The target is a GUN4-like domain-containing protein from Cyanophyceae.

Target sequence: MLKSVVGMDYSILRDLLAAGKWKEADEETMRVMLCVGEQEKGGWLREEDIHNFPCEDLRTIDQLWVKYSDAKFGFSVQKNIYQSLGGTRNYDVKIWNAFGEKVGWRKGEHPGGLYYEEISYMEALVKAPDGHLPKSTPSLMWVRVILCLISLFSRVETCQL

Starting minibinder sequence: MKKEEQELLLLLLTIGEIDEFAGSSYEEIKKFAEEDIEAGKDYFSPEVVKKAKKKLDKILKELKNMKDEKERKKYLKKVYKKLEKEYEKLQ

The predicted pose of the binder on its target:
């Protein structure tokens, strides 16, 4: 049984991951995160929403990604990589850029932060490094993505994932 | 994190993302940057966002006077490197 404290149906995400439909699974991950965090209209999770995100739901999402990617993808994988580079709750430009390069979100010496991925979803399992997915692309750009992800990695740690 | 550090971080992230995503015209850069810095209110106090926006407005004023995309990109990279050094000093 896929657990949720808010009654979210994770079977769609499970089936997409099992079918190797990585783009659709990434998009579904963003949808369920926004739904669980009650920000569907806002289109983005605020720090408060992430801080209060139910551990049970975060665990279900992460376990599905880890299971169907043979531990290649998932928020817990990304958090471990980020921490291994010295990442903390405080943004450090050098650490963030190194993280982006390691998970394949950053190409070369591009200033400014994360770039939109250039590895196709079709090639993700074969060519992408560990931690490449999920990489949800919000409609609003990078300030929210970076700050949201750093907060999310802290939540993943708090939830013991 | 002190408010000065938060202000600088928000501005640094905003400026860094313009080069990748905003398009090439002054109007596209302005729209992107203002929306992006305003999104900072989801993570920082209104005071921090307001101060970062004041600094952004000065940068945009300089960009408005520039002739083409190449000059604007060169200026933004210079601003980004300066902000990055300032942020690192406060760490």
């Amino acid at each position: 049984m896929l657990k949720s404290v808010v009654g979210m149906d994770y079977s769609i995400l499970r089936d997409l991951l099992a079918a190797g439909k990585w783009k659709e699974a990434d998009e579904e991950t963003m949808r369920v995160m926004l739904c669980v965090g009650e920000q569907e209209k806002g289109g983005w999770l605020r720090e408060e929403d992430i801080h209060n995100f139910p551990c049970e739901d975060l665990r279900t999402i992460d376990q599905l990604w880890v299971k169907y990617s043979d531990a290649k993808f998932g928020f817990s994988v990304q958090k471990n990589i980020y921490q291994s580079l010295g990442g903390t709750r405080n943004y450090d430009v050098k650490i963030w850029n190194a993280f982006g390069e390691k998970v394949g979100w950053r190409k070369g010496e591009h200033p400014g932060g994360l770039y939109y991925e250039e590895i196709s979803y079709m090639e993700a399992l074969v060519k992408a490094p560990d931690g490449h997915l999920p990489k949800s692309t919000p409609s609003l750009m990078w300030v929210r993505v970076i700050l949201c992800l750093i907060s999310l990695f802290s939540r993943v740690e708090t939830c013991q994932l | 994190m002190k408010k000065e550090e938060q202000e600088l971080l928000l501005l640094l992230l905003t400026i860094g993302e313009i080069d990748e995503f905003a398009g090439s015209s002054y109007e596209e850069i302005k729209k992107f940057a203002e929306e992006d810095i305003e999104a900072g209110k989801d993570y920082f106090s209104p005071e921090v966002v307001k101060k970062a926006k004041k600094k952004l407005d000065k940068i945009l004023k300089e960009l408005k006077n520039m002739k083409d995309e190449k000059e604007r990109k060169k200026y933004l990279k210079k601003v980004y490197k300066k902000l990055e050094k300032e942020y690192e000093k406060l760490q």

All structures and changes in binding described here are computed, and none has been checked by experiment.

The first candidate makes two swaps in the binder, Leu9Tyr and Tyr87Phe, and is predicted to weaken binding. Both original residues lie against target Tyr91, and Tyr87 hydrogen-bonds to its backbone. The candidate cannot be placed reliably on the target, so crowding at position 9 and loss of the hydroxyl at 87 are only possible causes. The starting design remains the baseline, the design to beat.

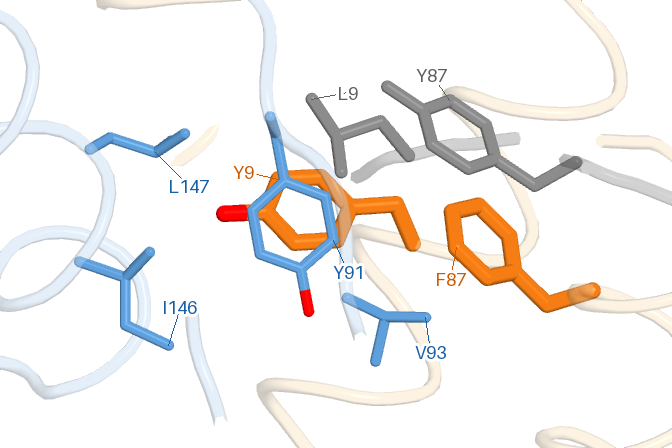
Leu9Tyr and Tyr87Phe near target Tyr91 and Val93, with old side chains in gray, new ones in orange and target residues in blue. These views use one predicted model apiece and draw its polar contacts as dashes; the text goes by what most predictions agree on, which may be fewer bonds.

Glu20Lys is also expected to hurt. Binder Glu20 hydrogen-bonds to target His110 and touches Tyr115. Reversing the charge probably disrupts this pairing, although the lysine's position is uncertain.

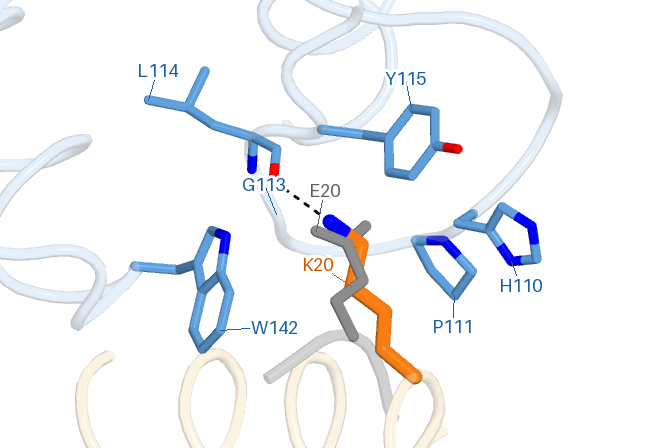
Glu20Lys with target His110, Tyr115 and Trp142.

With Asp36Glu, the binder comes out behind in the prediction. Asp36 rests against target Val143. Glutamate keeps the charge but reaches one methylene farther, which may fit poorly in this version of the binder; no dependable model of the complex settles the point.

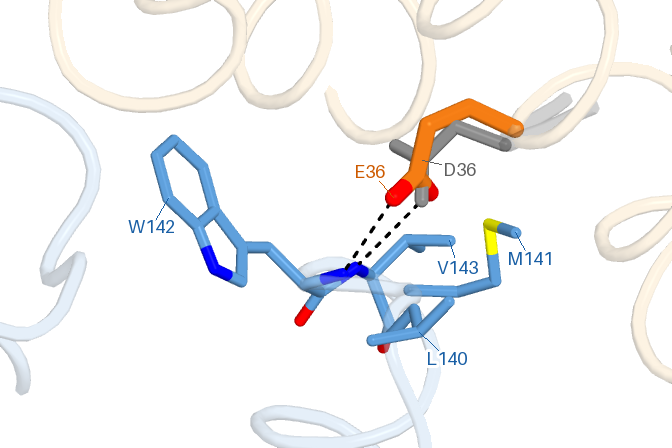
Asp36Glu beside target Met141, Trp142 and Val143.

Tyr43Phe and Lys77His together are predicted to strengthen binding. Tyr43 hydrogen-bonds to target Trp44 and the backbone of Leu45 and Cys148. Phenylalanine gives up these bonds but stays against target Glu47, Leu147 and Cys148, and adds close contact with Trp44, Val143 and Arg144. The ring may settle better into this largely nonpolar patch without its hydroxyl. Position 77 makes no lasting contact before or after, though the effects of the swaps cannot be separated. Both enter the baseline.

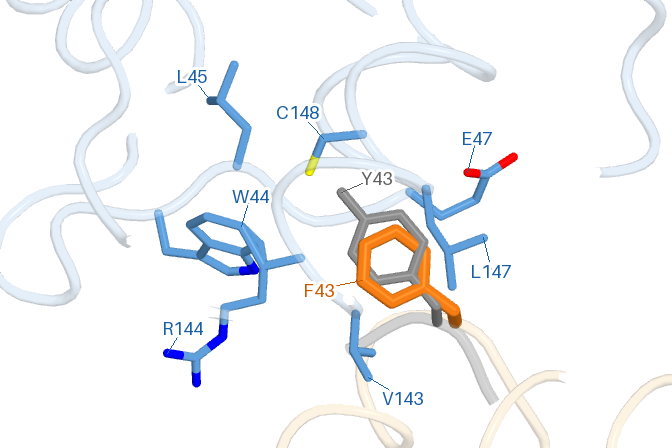
Tyr43Phe among target Trp44, Val143, Arg144, Leu147 and Cys148.

With Leu9Asn, the modelled interface improves. Leucine simply leans on target Tyr91, whereas asparagine keeps that contact, touches Asp92 and hydrogen-bonds to the backbone of Tyr91 and Val93. A small amide appears to suit this exposed stretch of backbone. Among other shifts, binder Leu12 reaches target Val93, and binder Asp19 reaches target Pro111. Asn9 is carried forward.

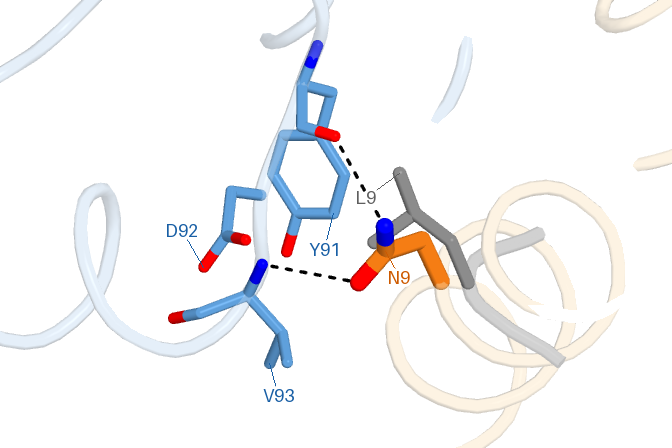
Leu9Asn with target Tyr91, Asp92 and Val93, the old binder superimposed on the new pose.

Pairing Leu13Tyr with Tyr80Trp is predicted to weaken binding greatly. Leu13 sits in a hydrophobic cluster of target Tyr91, Trp142, Val143, Ile146 and Leu147, while binder Tyr80 meets target Pro111. Either larger ring could overfill its site, but the candidate has no well-defined bound arrangement to show which.

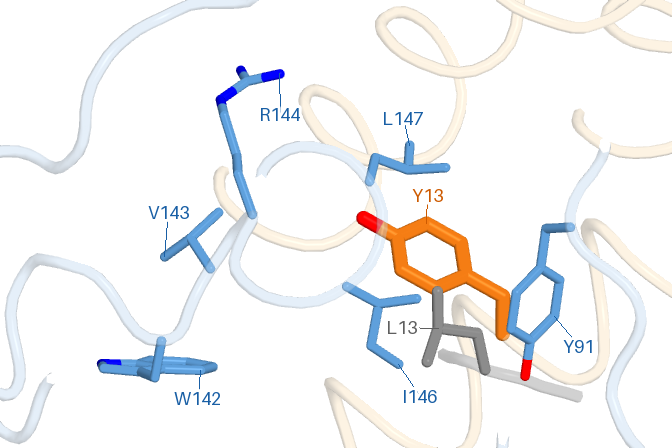
Leu13Tyr among target Tyr91, Val143, Ile146 and Leu147.

Glu20Asp comes out behind in the prediction. In the current baseline, Glu20 lies against target Trp142; aspartate touches Leu114 instead, and binder Asn9 and Phe21 lose contact with target Asp92 and Ser139, respectively. The charge is unchanged, which suggests that reach matters in this setting.

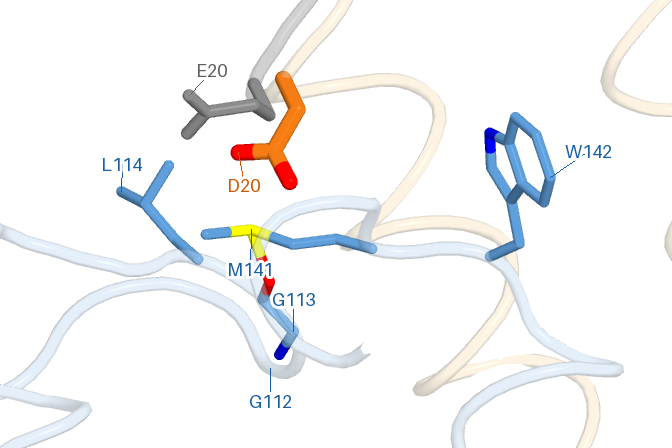
Glu20Asp with target Leu114 and Trp142.

The combination of Asn9Ile, Asp36Leu, His77Lys and Tyr80Lys is expected to hurt severely. By now Asp36 hydrogen-bonds to the backbone of target Trp142, Val143 and Arg144 at the start of a helix, a natural site for a carboxylate. Nonpolar side chains can replace neither these bonds nor those of Asn9. Binder His77 and Tyr80 both touch target Pro111, so those contacts are also at risk. Without a reliable placement, the loss cannot be apportioned.

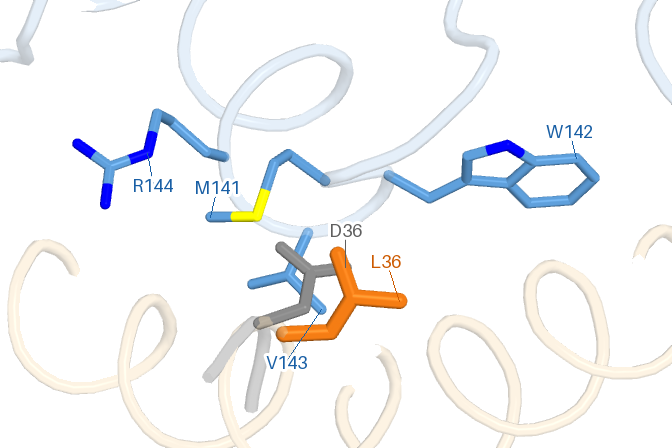
Asp36Leu with target Trp142, Val143 and Arg144, the candidate superimposed on the earlier design's pose.

Ala39Ser leaves predicted binding about the same. Either side chain only grazes target Val143 and Arg144, and the added hydroxyl finds no hydrogen-bond partner on the target. The baseline keeps alanine.

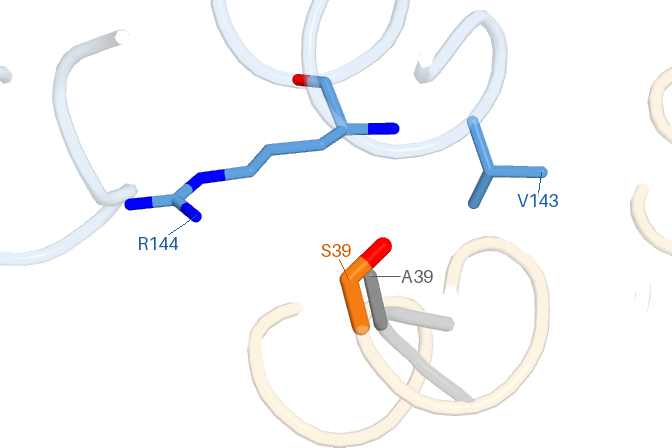
Ala39Ser beside target Val143 and Arg144.

When His77Phe is combined with Glu88Lys, the modelled interface deteriorates. Position 77 shifts from target His110 and Pro111 to Glu109. Position 88 loses contact with target Lys94, plausibly because like charges repel. Binder Glu17 also loses its hydrogen bond to the backbone of target Met141. Either swap could be responsible, and neither is kept.

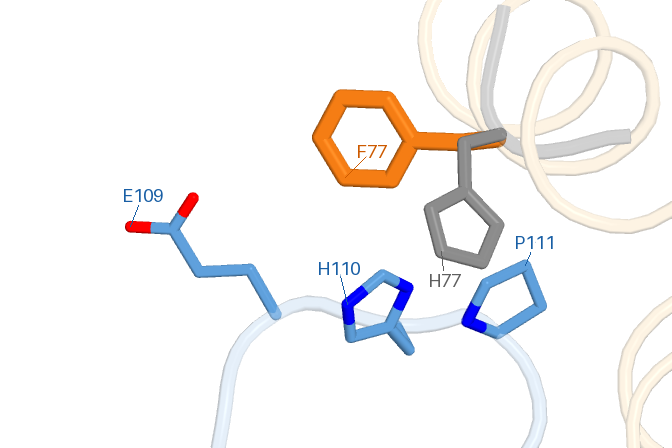
His77Phe with target Glu109, His110 and Pro111.

A candidate carrying Leu12Phe, Glu17Pro, Asp19Tyr and Asp36Glu comes out ahead in the prediction. Phe12 keeps the contact with target Val93. Pro17 stays against target Trp142 but forfeits the bond to Met141. Tyr19 gives up a backbone bond to target Gly112 and lies along His110 and Pro111. Glu36 retains the backbone bonds to target Trp142 and Val143, though not Arg144.

Added nonpolar surface may outweigh the lost hydrogen bonds, but no single swap can take the credit. Asp36Glu was unfavorable alone in the starting design, so either its effect depends on its surroundings or the other swaps compensate. All four join the baseline.

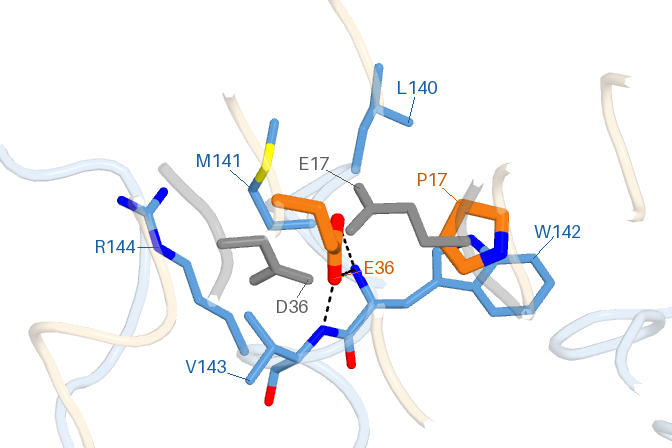
Asp36Glu and Glu17Pro near target Met141, Trp142 and Val143.

Leu13Ile with Glu20Asp makes little difference to the prediction. Isoleucine preserves leucine's hydrophobic contacts and adds target Trp142. Asp20 this time stays in touch with Trp142 and bonds to the backbone of target Gly113, which may explain why the earlier penalty is not seen. The baseline is unchanged.

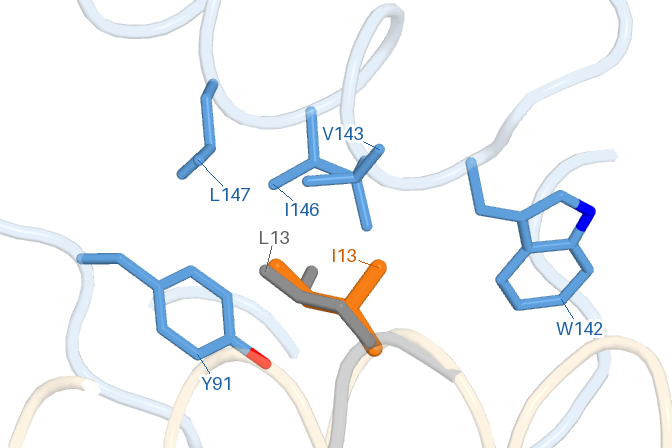
Leu13Ile among target Tyr91, Trp142, Val143, Ile146 and Leu147.

Leu56Met and Glu84Met come out roughly level with the baseline in the prediction. Position 56 has no persistent contact in either form. Met84 newly reaches target Val93 and Lys94, while binder Glu35 loses target Met141. New contacts evidently need not bring a net gain, and the pair is not retained.

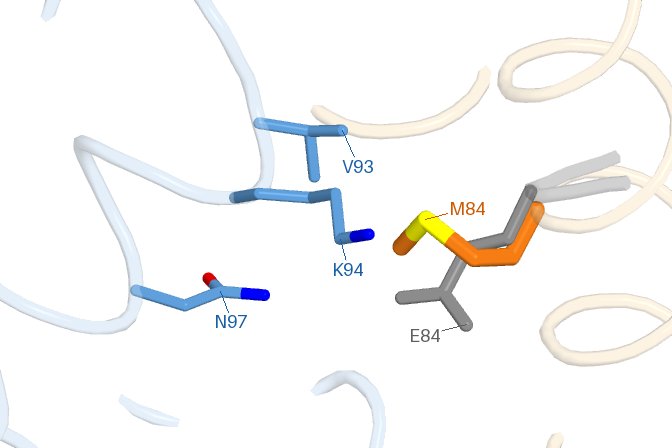
Glu84Met with target Val93, Lys94 and Asn97.

Together, Phe12Trp, Glu36Ile, Phe44Ile and Glu88Leu are predicted to weaken binding sharply. The swaps remove the carboxylate that bonds to the backbone of target Trp142 and Val143, and the one that forms a salt bridge with target Lys94. They also reshape the side chains facing target Val93 and Leu147. Lost polar pairing is a reasonable explanation, but no trustworthy structure emerges to support it.

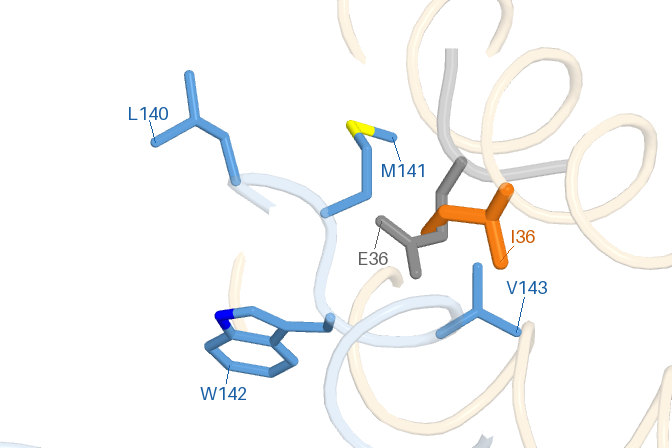
Glu36Ile beside target Met141, Trp142 and Val143.

The set Gly40Arg, Phe43Met, Tyr80Phe and Glu88Met falls far behind in the prediction. Gly40 just brushes target Val143, where arginine may lack room. The other swaps remove the ring lying among target Trp44, Leu147 and their neighbors, the hydroxyl bonded to target Asn97, and the charge paired with target Lys94. How this candidate would sit is unresolved, and any of these changes could contribute.

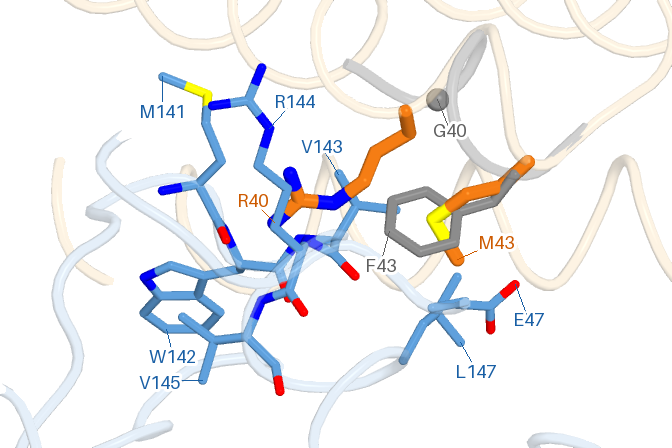
Phe43Met and Gly40Arg near target Glu47, Val143, Arg144 and Leu147, the candidate superimposed on the earlier design's pose.

With Gly16Ile and Pro17Asp, the modelled interface deteriorates markedly. Ile16 presses against target Pro111 and Trp142, which glycine only skims, and Asp17 gains backbone bonds to target Trp142 and Val143. However, binder Glu20 loses target Trp142, and binder Phe43 loses target Val143 and Arg144. The local gains may come at the cost of the wider fit, and both swaps are discarded.

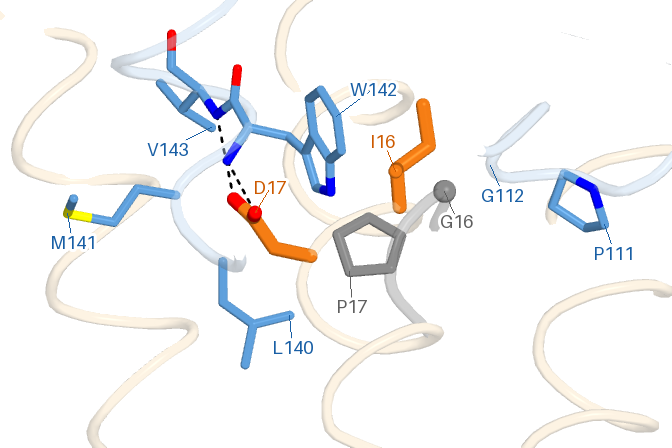
Pro17Asp and Gly16Ile with target Pro111, Trp142 and Val143.

The best design overall carries Leu9Asn, Leu12Phe, Glu17Pro, Asp19Tyr, Asp36Glu, Tyr43Phe and Lys77His. It comes out far ahead of the starting design in the prediction, and its interface is modelled with confidence.

Final sequence: MKKEEQELNLLFLTIGPIYEFAGSSYEEIKKFAEEEIEAGKDFFSPEVVKKAKKKLDKILKELKNMKDEKERKKYLHKVYKKLEKEYEKLQ

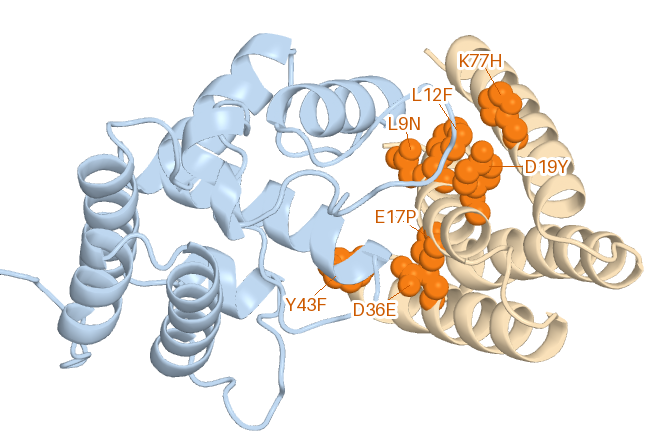
The final complex, with the target in pale blue, the binder in pale orange and side chains that differ from the start as orange spheres.

The predictions favor a binder that covers the target's hydrophobic patch around Val143 and Leu147 with a medium-sized aliphatic residue at position 13 and phenylalanines at 43 and 44. Around this patch, they favor polar groups that meet exposed target backbone: asparagine at 9 for Tyr91, the only gain traced to a single swap, and an acidic residue at 36 for Trp142 and Val143, whose preferred length may depend on context.

Support for the remaining positions comes mostly from grouped swaps. Binder Phe12, Pro17 and Tyr19 set rings against target Val93, Trp142 and Pro111, respectively. Binder Glu20 also reaches Trp142, while binder His77, Tyr80 and Glu88 pair with target His110, Asn97 and Lys94.

The predictions disfavor lysine at binder position 20. With less certainty about the individual causes, they also disfavor combinations that put a nonpolar residue at 36, remove the negative charge at 88, replace the rings at 43 or 44, or add bulk at 13, 16 or 40.